User: A phenylalanine on a target loop sits among several side chains of my minibinder. The target is TsaE, a tRNA threonylcarbamoyladenosine biosynthesis protein from Alphaproteobacteria.

Target sequence: MSKTVTVSDQTGTEALAARLAAIAKPGDVILMHGTLGMGKSAFCRAFIRAVADNPHEEVPSPTFTLVQIYELDRLPVWHFDLYRLSDPEEIHELDIEDAFADAVSLIEWPDRLEYLTPENRLDIHIEPGSTPDGRVFILEPSGDDWVTRIDQLAGEGV

Starting binder: QLSKEEAKEIRKELYGSIRNVYEAMMEELASRNPRFRVIDIFSFSDDEEDYIEMLREIIEVIEDLLSDNEEFQEKLEFFKDLLEKFEKANR

Predicted structure:
């Protein structure tokens, strides 16, 4: 059951990222969908900073590194950018199986996963909102645990 | 006057240099934060647009995250001039 969250600015994006970070668990896979410039990396940065409990955590873009790992005390986070991935089999070289077992995986450009896409996951689609910095986040849970967590998130408010 | 093959080889050397700087930059970020690691760095591309975008990121990271690193700061104007030349050549 999809849930929609509308935010009017970057502070709203950061607040949503922090709420999702608070309920994140080892093994979670979160797929970030949106065209270039929609704020996928800004969301991921805010998520990582929230897990780190440090608003100044250095989170460079993963565009040319493929995978960046944050071994944070509460929860390890692996930040993927698959834009330049040409063959899903190359993902095995990125140790993704370790990430899917013990960390939270934030994956930008997730269509490149193709048949490797986990059945238990959260898909987040980012679309433009009504203001220049506004965004619409469509949260699409897959798997019973995610459905339950997203339902509870929406029931407690934005 | 350079042949087509000589110009192509010089361009590949330039792309390699840009990638090496990007790699060194990411290693510097990782050396400053033992909790941060990088798995796999972009290997190689013949696409000039990839290197133009990599230059933009190098400049942004040096300005935003490495303001206290004199070695990278000394190279900043060179990278900005190089990016400008790439952008002019693509117009």
């Amino acid at each position: 059951m999809s849930k929609t969250v509308t935010v009017s600015d970057q502070t709203g994006t950061e607040a949503l990222a922090a709420r999702l970070a608070a309920i994140a668990k080892p093994g979670d896979v979160i797929l970030m969908h949106g065209t270039l410039g929609m704020g996928k990396s800004a969301f991921c940065r805010a998520f990582i900073r929230a897990v780190a409990d440090n608003p100044h955590e250095e989170v460079p873009s993963p565009t040319f590194t493929l995978v960046q790992i944050y071994e944070l005390d509460r929860l390890p986070v692996w930040h993927f950018d698959l834009y330049r991935l040409s063959d899903p089999e190359e993902i095995h070289e990125l140790d993704i199986e370790d990430a899917f077992a013990d960390a939270v995986s934030l994956i930008e450009w997730p269509d490149r996963l193709e048949y490797l896409t986990p059945e238990n996951r959260l898909d987040i689609h980012i679309e433009p909102g009504s203001t220049p910095d506004g965004r619409v986040f469509i949260l699409e849970p897959s798997g019973d645990d995610w459905v339950t967590r997203i339902d509870q998130l929406a029931g407690e408010g934005v | 006057q350079l042949s087509k093959e000589e110009a192509k080889e010089i361009r590949k050397e330039l792309y390699g240099s840009i990638r090496n700087v990007y790699e060194a930059m990411m290693e510097e970020l990782a050396s400053r934060n033992p909790r941060f690691r990088v798995i796999d760095i972009f290997s190689f591309s013949d696409d000039e647009e990839d290197y133009i975008e990599m230059l933009r990121e190098i400049i942004e990271v040096i300005e935003d995250l490495l303001s206290d690193n004199e070695e990278f700061q000394e190279k900043l104007e060179f990278f900005k001039d190089l990016l400008e030349k790439f952008e002019k050549a693509n117009r």

How do they meet?

Advisor: That residue, target Phe64, touches binder Tyr22, Phe42, Glu53, Met54 and Glu57. Nearby, the binder's strand pairs with the target's around Ile69, and binder Phe36 rests against target Pro60, Gln68 and Tyr70. All structures and binding effects here are computed predictions, not measurements.

User: Starting from that reference, what does Asn33Lys + Phe36Met do?

Advisor: It ranks worse. In the reference, the binder's loop residue Asn33 hydrogen-bonds to target Glu57, beside the Phe36 packing. The variant has no reliable pose, so its contacts are unknown, and either swap could be responsible.

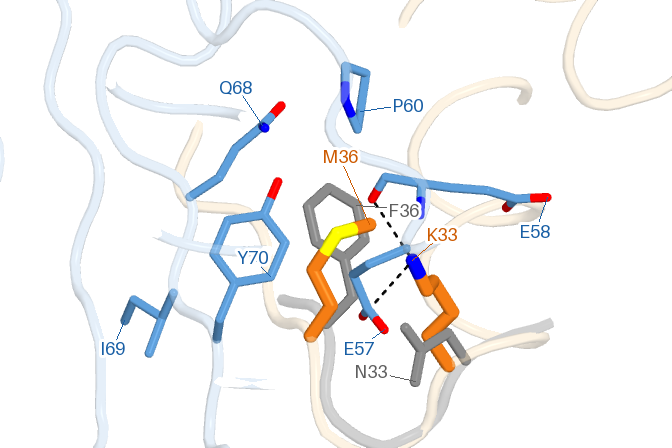
Asn33Lys + Phe36Met near target Glu57, Pro60 and Tyr70, with old side chains gray, new ones orange and target residues blue. Dashes in these pictures mark polar contacts in a single prediction; the text goes by what most predictions agree on, which may be fewer bonds.

User: And Arg35Tyr + Met54Ala?

Advisor: Predicted binding is weaker. Binder Arg35 normally makes a backbone hydrogen bond with target Glu71 and touches Leu72. The variant cannot be placed confidently, though alanine at helical position 54 plausibly leaves target Phe64 less covered.

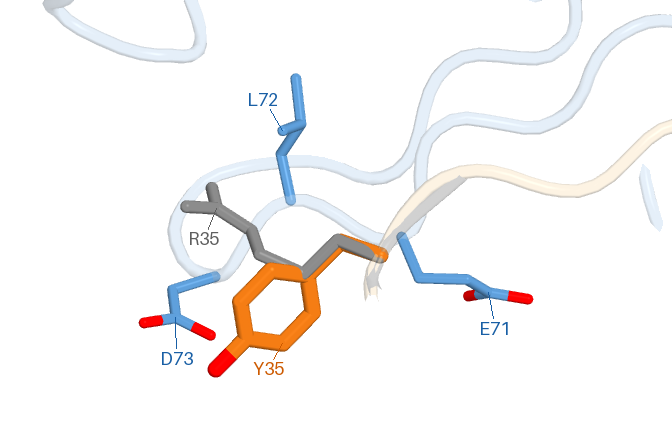
Arg35Tyr beside target Glu71, Leu72 and Asp73.

User: What about Ile41Lys + Leu65Tyr?

Advisor: This variant scores far above the start and becomes the reference. Binder Ile41, in a loop, only grazes the target, whereas lysine forms a salt bridge with target Glu93 and packs against Leu94. On the binder's second helix, Leu65 touches target Glu58; tyrosine also covers Val59 and Pro60, and hydrogen-bonds to Arg49 and the Val59 backbone. Both swaps add polar partners and packing, so the credit cannot be divided.

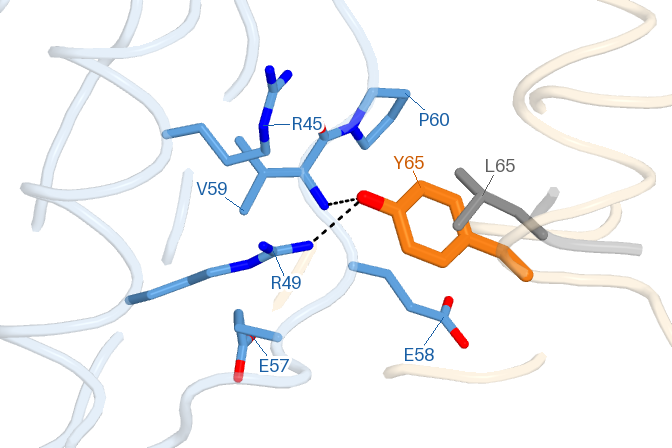
Leu65Tyr with target Arg49, Glu58, Val59 and Pro60.

User: How does Phe36Asn + Phe44Pro compare?

Advisor: It is far inferior by the score, with no dependable pose. The binder gives up the ring against target Pro60 and Tyr70, and a loop ring that touches target Phe64 in the reference. Asparagine is small and polar, and proline restricts the backbone, so either could matter.

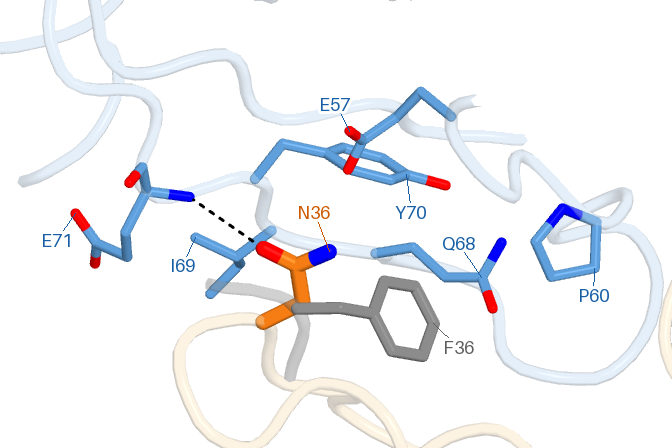
Phe36Asn near target Pro60, Gln68 and Tyr70.

User: What happens with Met26Ile + Phe42Tyr?

Advisor: It ranks better, and both swaps carry into the new reference. Binder positions 26, in the first helix, and 42, in a loop, contact target Thr65 before and after. Elsewhere, binder Lys41 gains packing on target Glu93, while binder Val38 loses target Gln68. These small shifts do not clearly explain the gain.

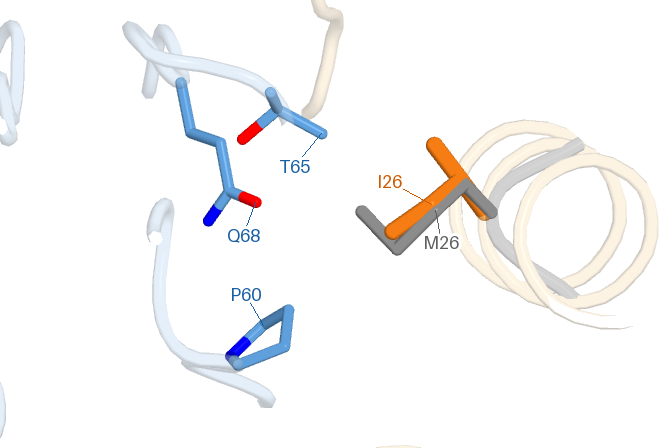
Met26Ile near target Pro60, Thr65 and Gln68.

User: And Ala30Gln + Arg35His?

Advisor: Predicted binding is much weaker. Binder position 30 has no lasting target contact either way. At 35, histidine keeps the backbone bond to target Glu71 but loses arginine's salt bridge to target Glu57, probably because it is shorter and mostly uncharged. Binder Ile26, Leu29 and Tyr42 also lose packing, although new contacts appear elsewhere.

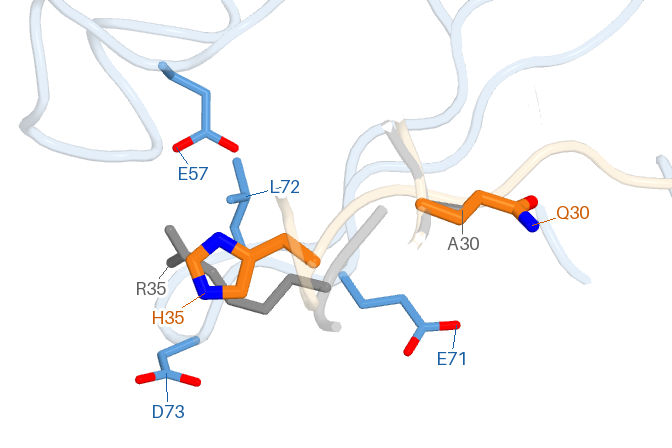
Ala30Gln + Arg35His, shown with target Glu57, Glu71 and Leu72.

User: How does Leu29Ala + Met54Phe fare?

Advisor: It scores far below the reference, and its placement is uncertain. Alanine may be too short to replace binder Leu29 against target Pro60, while a rigid ring at 54 may crowd target Phe64.

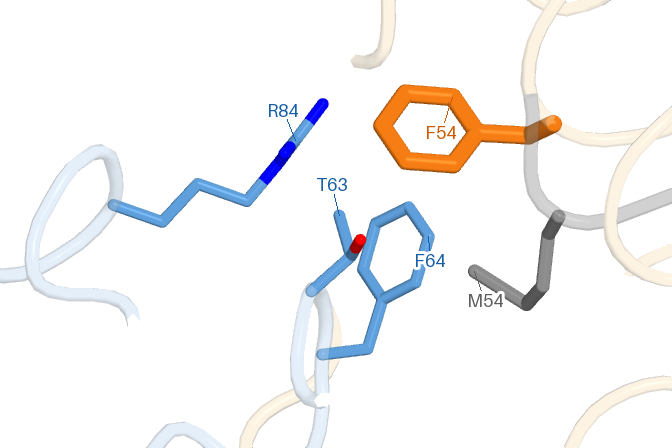
Met54Phe overlaid on the reference pose, near target Thr63, Phe64 and Arg84.

User: What about Phe36Met + Glu53Leu?

Advisor: The pair is expected to hurt considerably. Methionine at binder position 36 still reaches target Pro60 and Tyr70 but misses Gln68, and neighboring binder Arg35 stops packing on target Glu71. Leucine at 53 touches target Phe64 as glutamate does. That suggests the missing ring matters, though the lost charge could contribute.

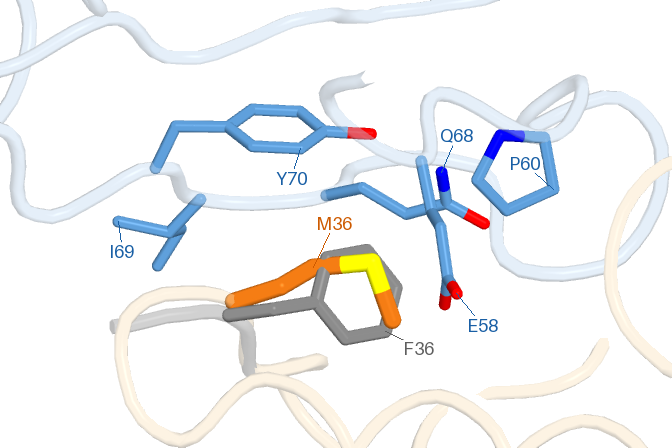
Phe36Met with target Pro60, Gln68 and Tyr70.

User: And Leu29Phe + Val38Ser?

Advisor: This one ranks much worse. Binder Phe29 keeps target Pro60 and adds Glu58, while binder Ser38 trades valine's packing on target Thr65 for a hydrogen bond to the Val67 backbone. Binder Tyr22 gains contacts, but binder Arg32 and Asn33 lose their links to target Glu58 and Glu57. The new contacts apparently do not compensate.

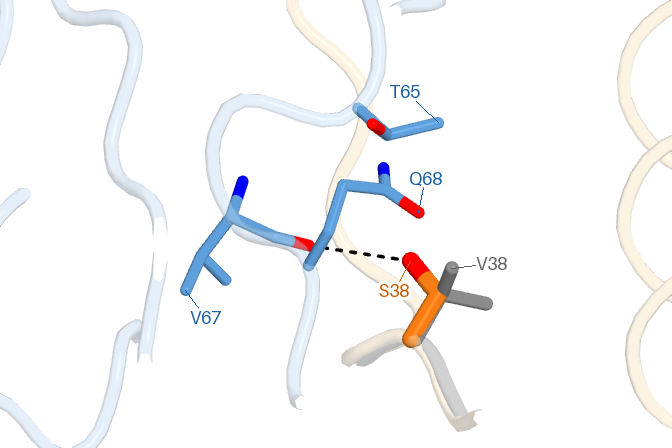
Val38Ser beside target Thr65, Val67 and Gln68.

User: What does Met54Leu + Glu84Lys do?

Advisor: It scores about level, so the reference stays. Leucine, hydrophobic and similar in size to methionine, still packs on target Phe64. Binder position 84, in the third helix, makes no persistent target contact with either charge. Binder Asp50 lets go of target Phe64, and binder Glu57 of target Thr63, without evident cost.

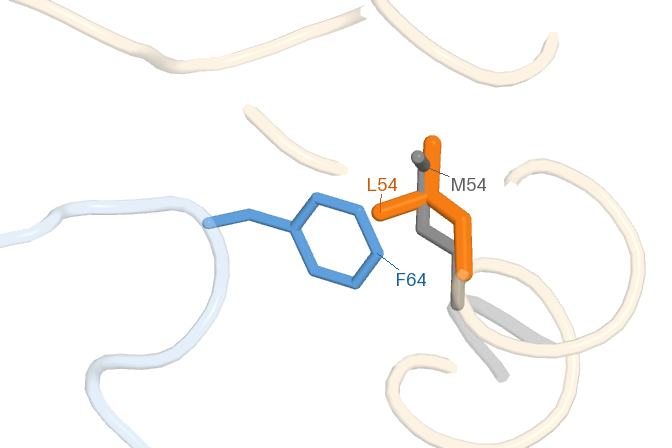
Met54Leu beside target Phe64.

User: How about Arg35Lys + Phe36Ile?

Advisor: Predicted binding is far weaker. Binder Lys35 keeps the backbone bond to target Glu71, but its salt bridge goes to target Asp73 instead of Glu57. Binder Ile36 retains only target Tyr70, and binder Tyr65 loses its hydrogen bonds. Keeping the charge and a hydrophobic side chain seems insufficient without the original shapes.

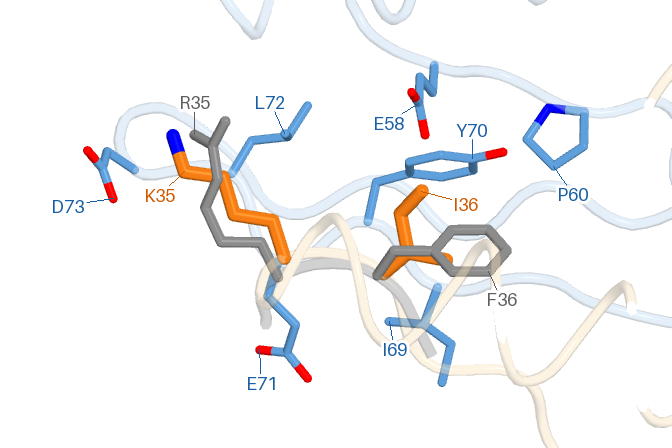
Arg35Lys + Phe36Ile with target Pro60, Tyr70, Glu71 and Asp73.

User: And Arg35His + Phe36Val?

Advisor: It is far inferior by the score, and no convincing pose emerges. The binder loses both the arginine that bridges to target Glu57 and the ring spanning target Pro60, Gln68 and Tyr70. Both replacements may be too short.

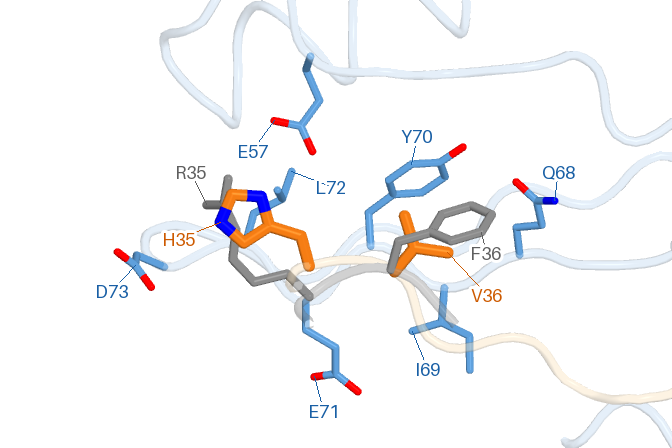
Arg35His + Phe36Val near target Glu57, Gln68 and Tyr70.

User: What about Phe36Leu + Tyr65Phe?

Advisor: The variant falls far below the reference in score. Phenylalanine at binder position 65 lacks the hydroxyl for hydrogen bonding to target Arg49 and the Val59 backbone, and leucine at 36 lacks a flat ring. With the pose unresolved, neither loss can be singled out.

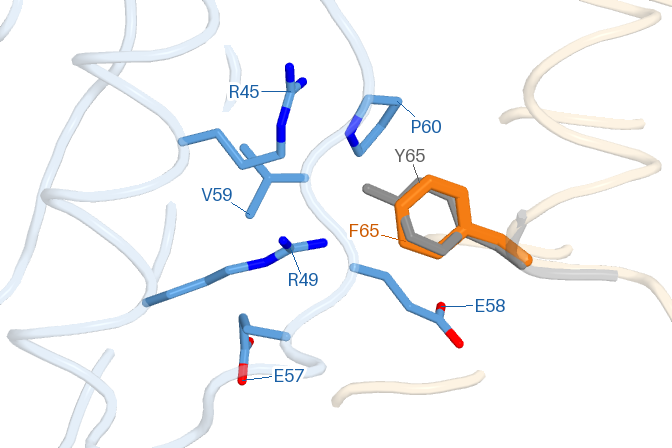
Tyr65Phe superimposed on the reference pose, near target Arg49, Val59 and Pro60.

User: How does Arg37Ile + Met54Lys do?

Advisor: It ranks far worse and has no trustworthy pose. The binder's strand residue Arg37 pairs its backbone with target Ile69 and forms a salt bridge with Glu71, which isoleucine cannot supply. Lysine at 54 would also put a charge against target Phe64, probably a costly setting for one.

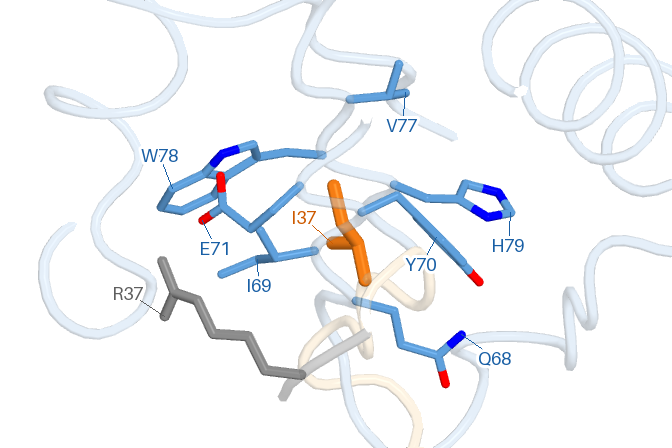
Arg37Ile laid over the reference pose, near target Ile69, Glu71 and Trp78.

User: And Phe36Thr + Glu57Gln?

Advisor: These swaps are expected to hurt badly. Binder Thr36 touches target Tyr70 but neither Pro60 nor Gln68. Binder Gln57 keeps the hydrogen bond to target Thr63 and the Phe64 contact, though it no longer packs on Thr63. The larger loss is at 36, making it the likelier cause.

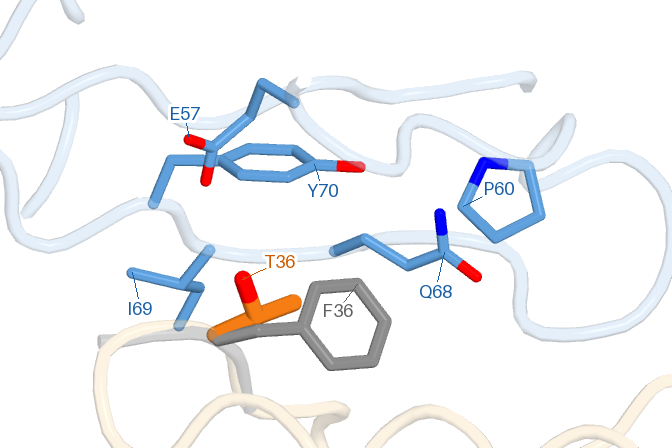
Phe36Thr near target Pro60, Gln68 and Tyr70.

User: What happens with Tyr22Met + Phe44Ser?

Advisor: Predicted binding is much weaker. Both original binder rings lie against target Phe64, so removing them together may leave it poorly enclosed. The variant's position is too uncertain to confirm that.

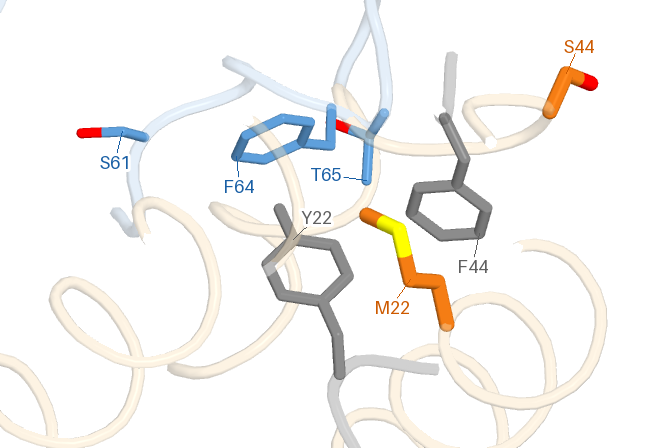
Tyr22Met + Phe44Ser placed on the reference pose, near target Ser61, Phe64 and Thr65.

User: How about Lys41Arg + Phe44Met?

Advisor: It ranks about the same, leaving the reference in place. Binder Arg41 keeps the salt bridge to target Glu93 and adds one to Glu90. Binder Met44 has no stable target contact, while binder Ser43 now touches target Phe64 but loses its bond to the Arg84 backbone. The changes may offset each other, or each may matter little.

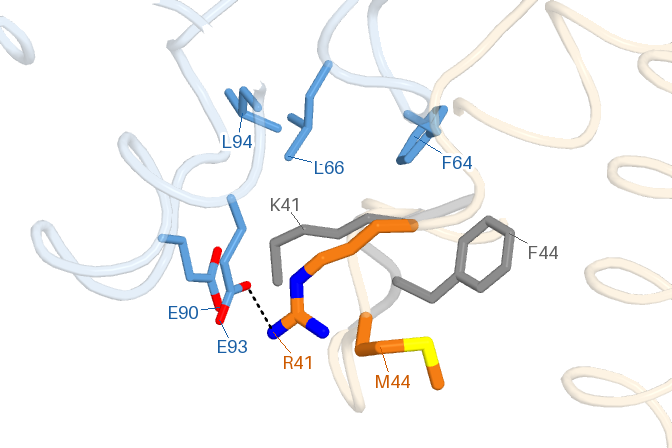
Lys41Arg + Phe44Met with target Phe64, Glu90 and Glu93.

User: And Arg32Glu + Lys41Phe?

Advisor: It scores far lower, with no reliable placement. In the reference, binder Arg32 and Lys41 form salt bridges with target Glu58 and Glu93. Glutamate would probably repel the former, and phenylalanine offers the latter no charge.

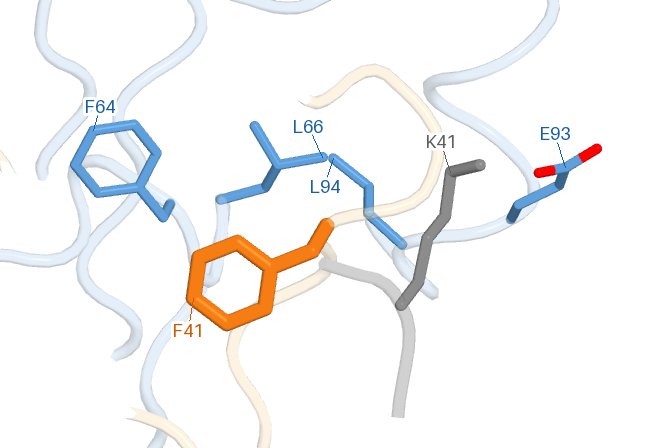
Lys41Phe overlaid on the reference pose, near target Leu66, Glu93 and Leu94.

User: Which design comes out best, and what does this target want?

Advisor: The best carries Met26Ile + Ile41Lys + Phe42Tyr + Leu65Tyr. It ranks far better than the start, with a confidently predicted interface.

Final binder: QLSKEEAKEIRKELYGSIRNVYEAMIEELASRNPRFRVIDKYSFSDDEEDYIEMLREIIEVIEDYLSDNEEFQEKLEFFKDLLEKFEKANR

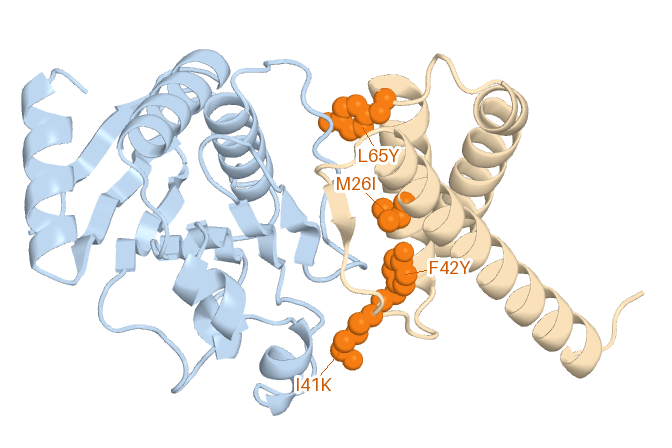
The final complex, with the target pale blue, the binder pale orange and side chains differing from the start as orange spheres.

Since the swaps come in pairs, single-position preferences are inferences. The predictions favor enclosing target Phe64 with binder Tyr22 and a medium-sized hydrophobic residue at 54, either methionine or leucine. They favor Phe36 across target Pro60, Gln68 and Tyr70, with Leu29 also on Pro60, and Ile26, Val38 and Tyr42 against target Thr65.

Around this packing, they favor backbone pairing with target Ile69 and Glu71, and positive side chains facing the target's glutamates: binder Arg32 for Glu58, Arg35 for Glu57, Arg37 for Glu71, and lysine or arginine at 41 for Glu93. Tyrosine at binder position 65 suits the target's Arg49 and Val59 backbone, offering both a ring and a hydroxyl.

The changes to avoid are nonaromatic residues at binder position 36, which rank worse in every pairing tried, removal or reversal of those positive charges, and tiny, bulky or charged replacements at 54.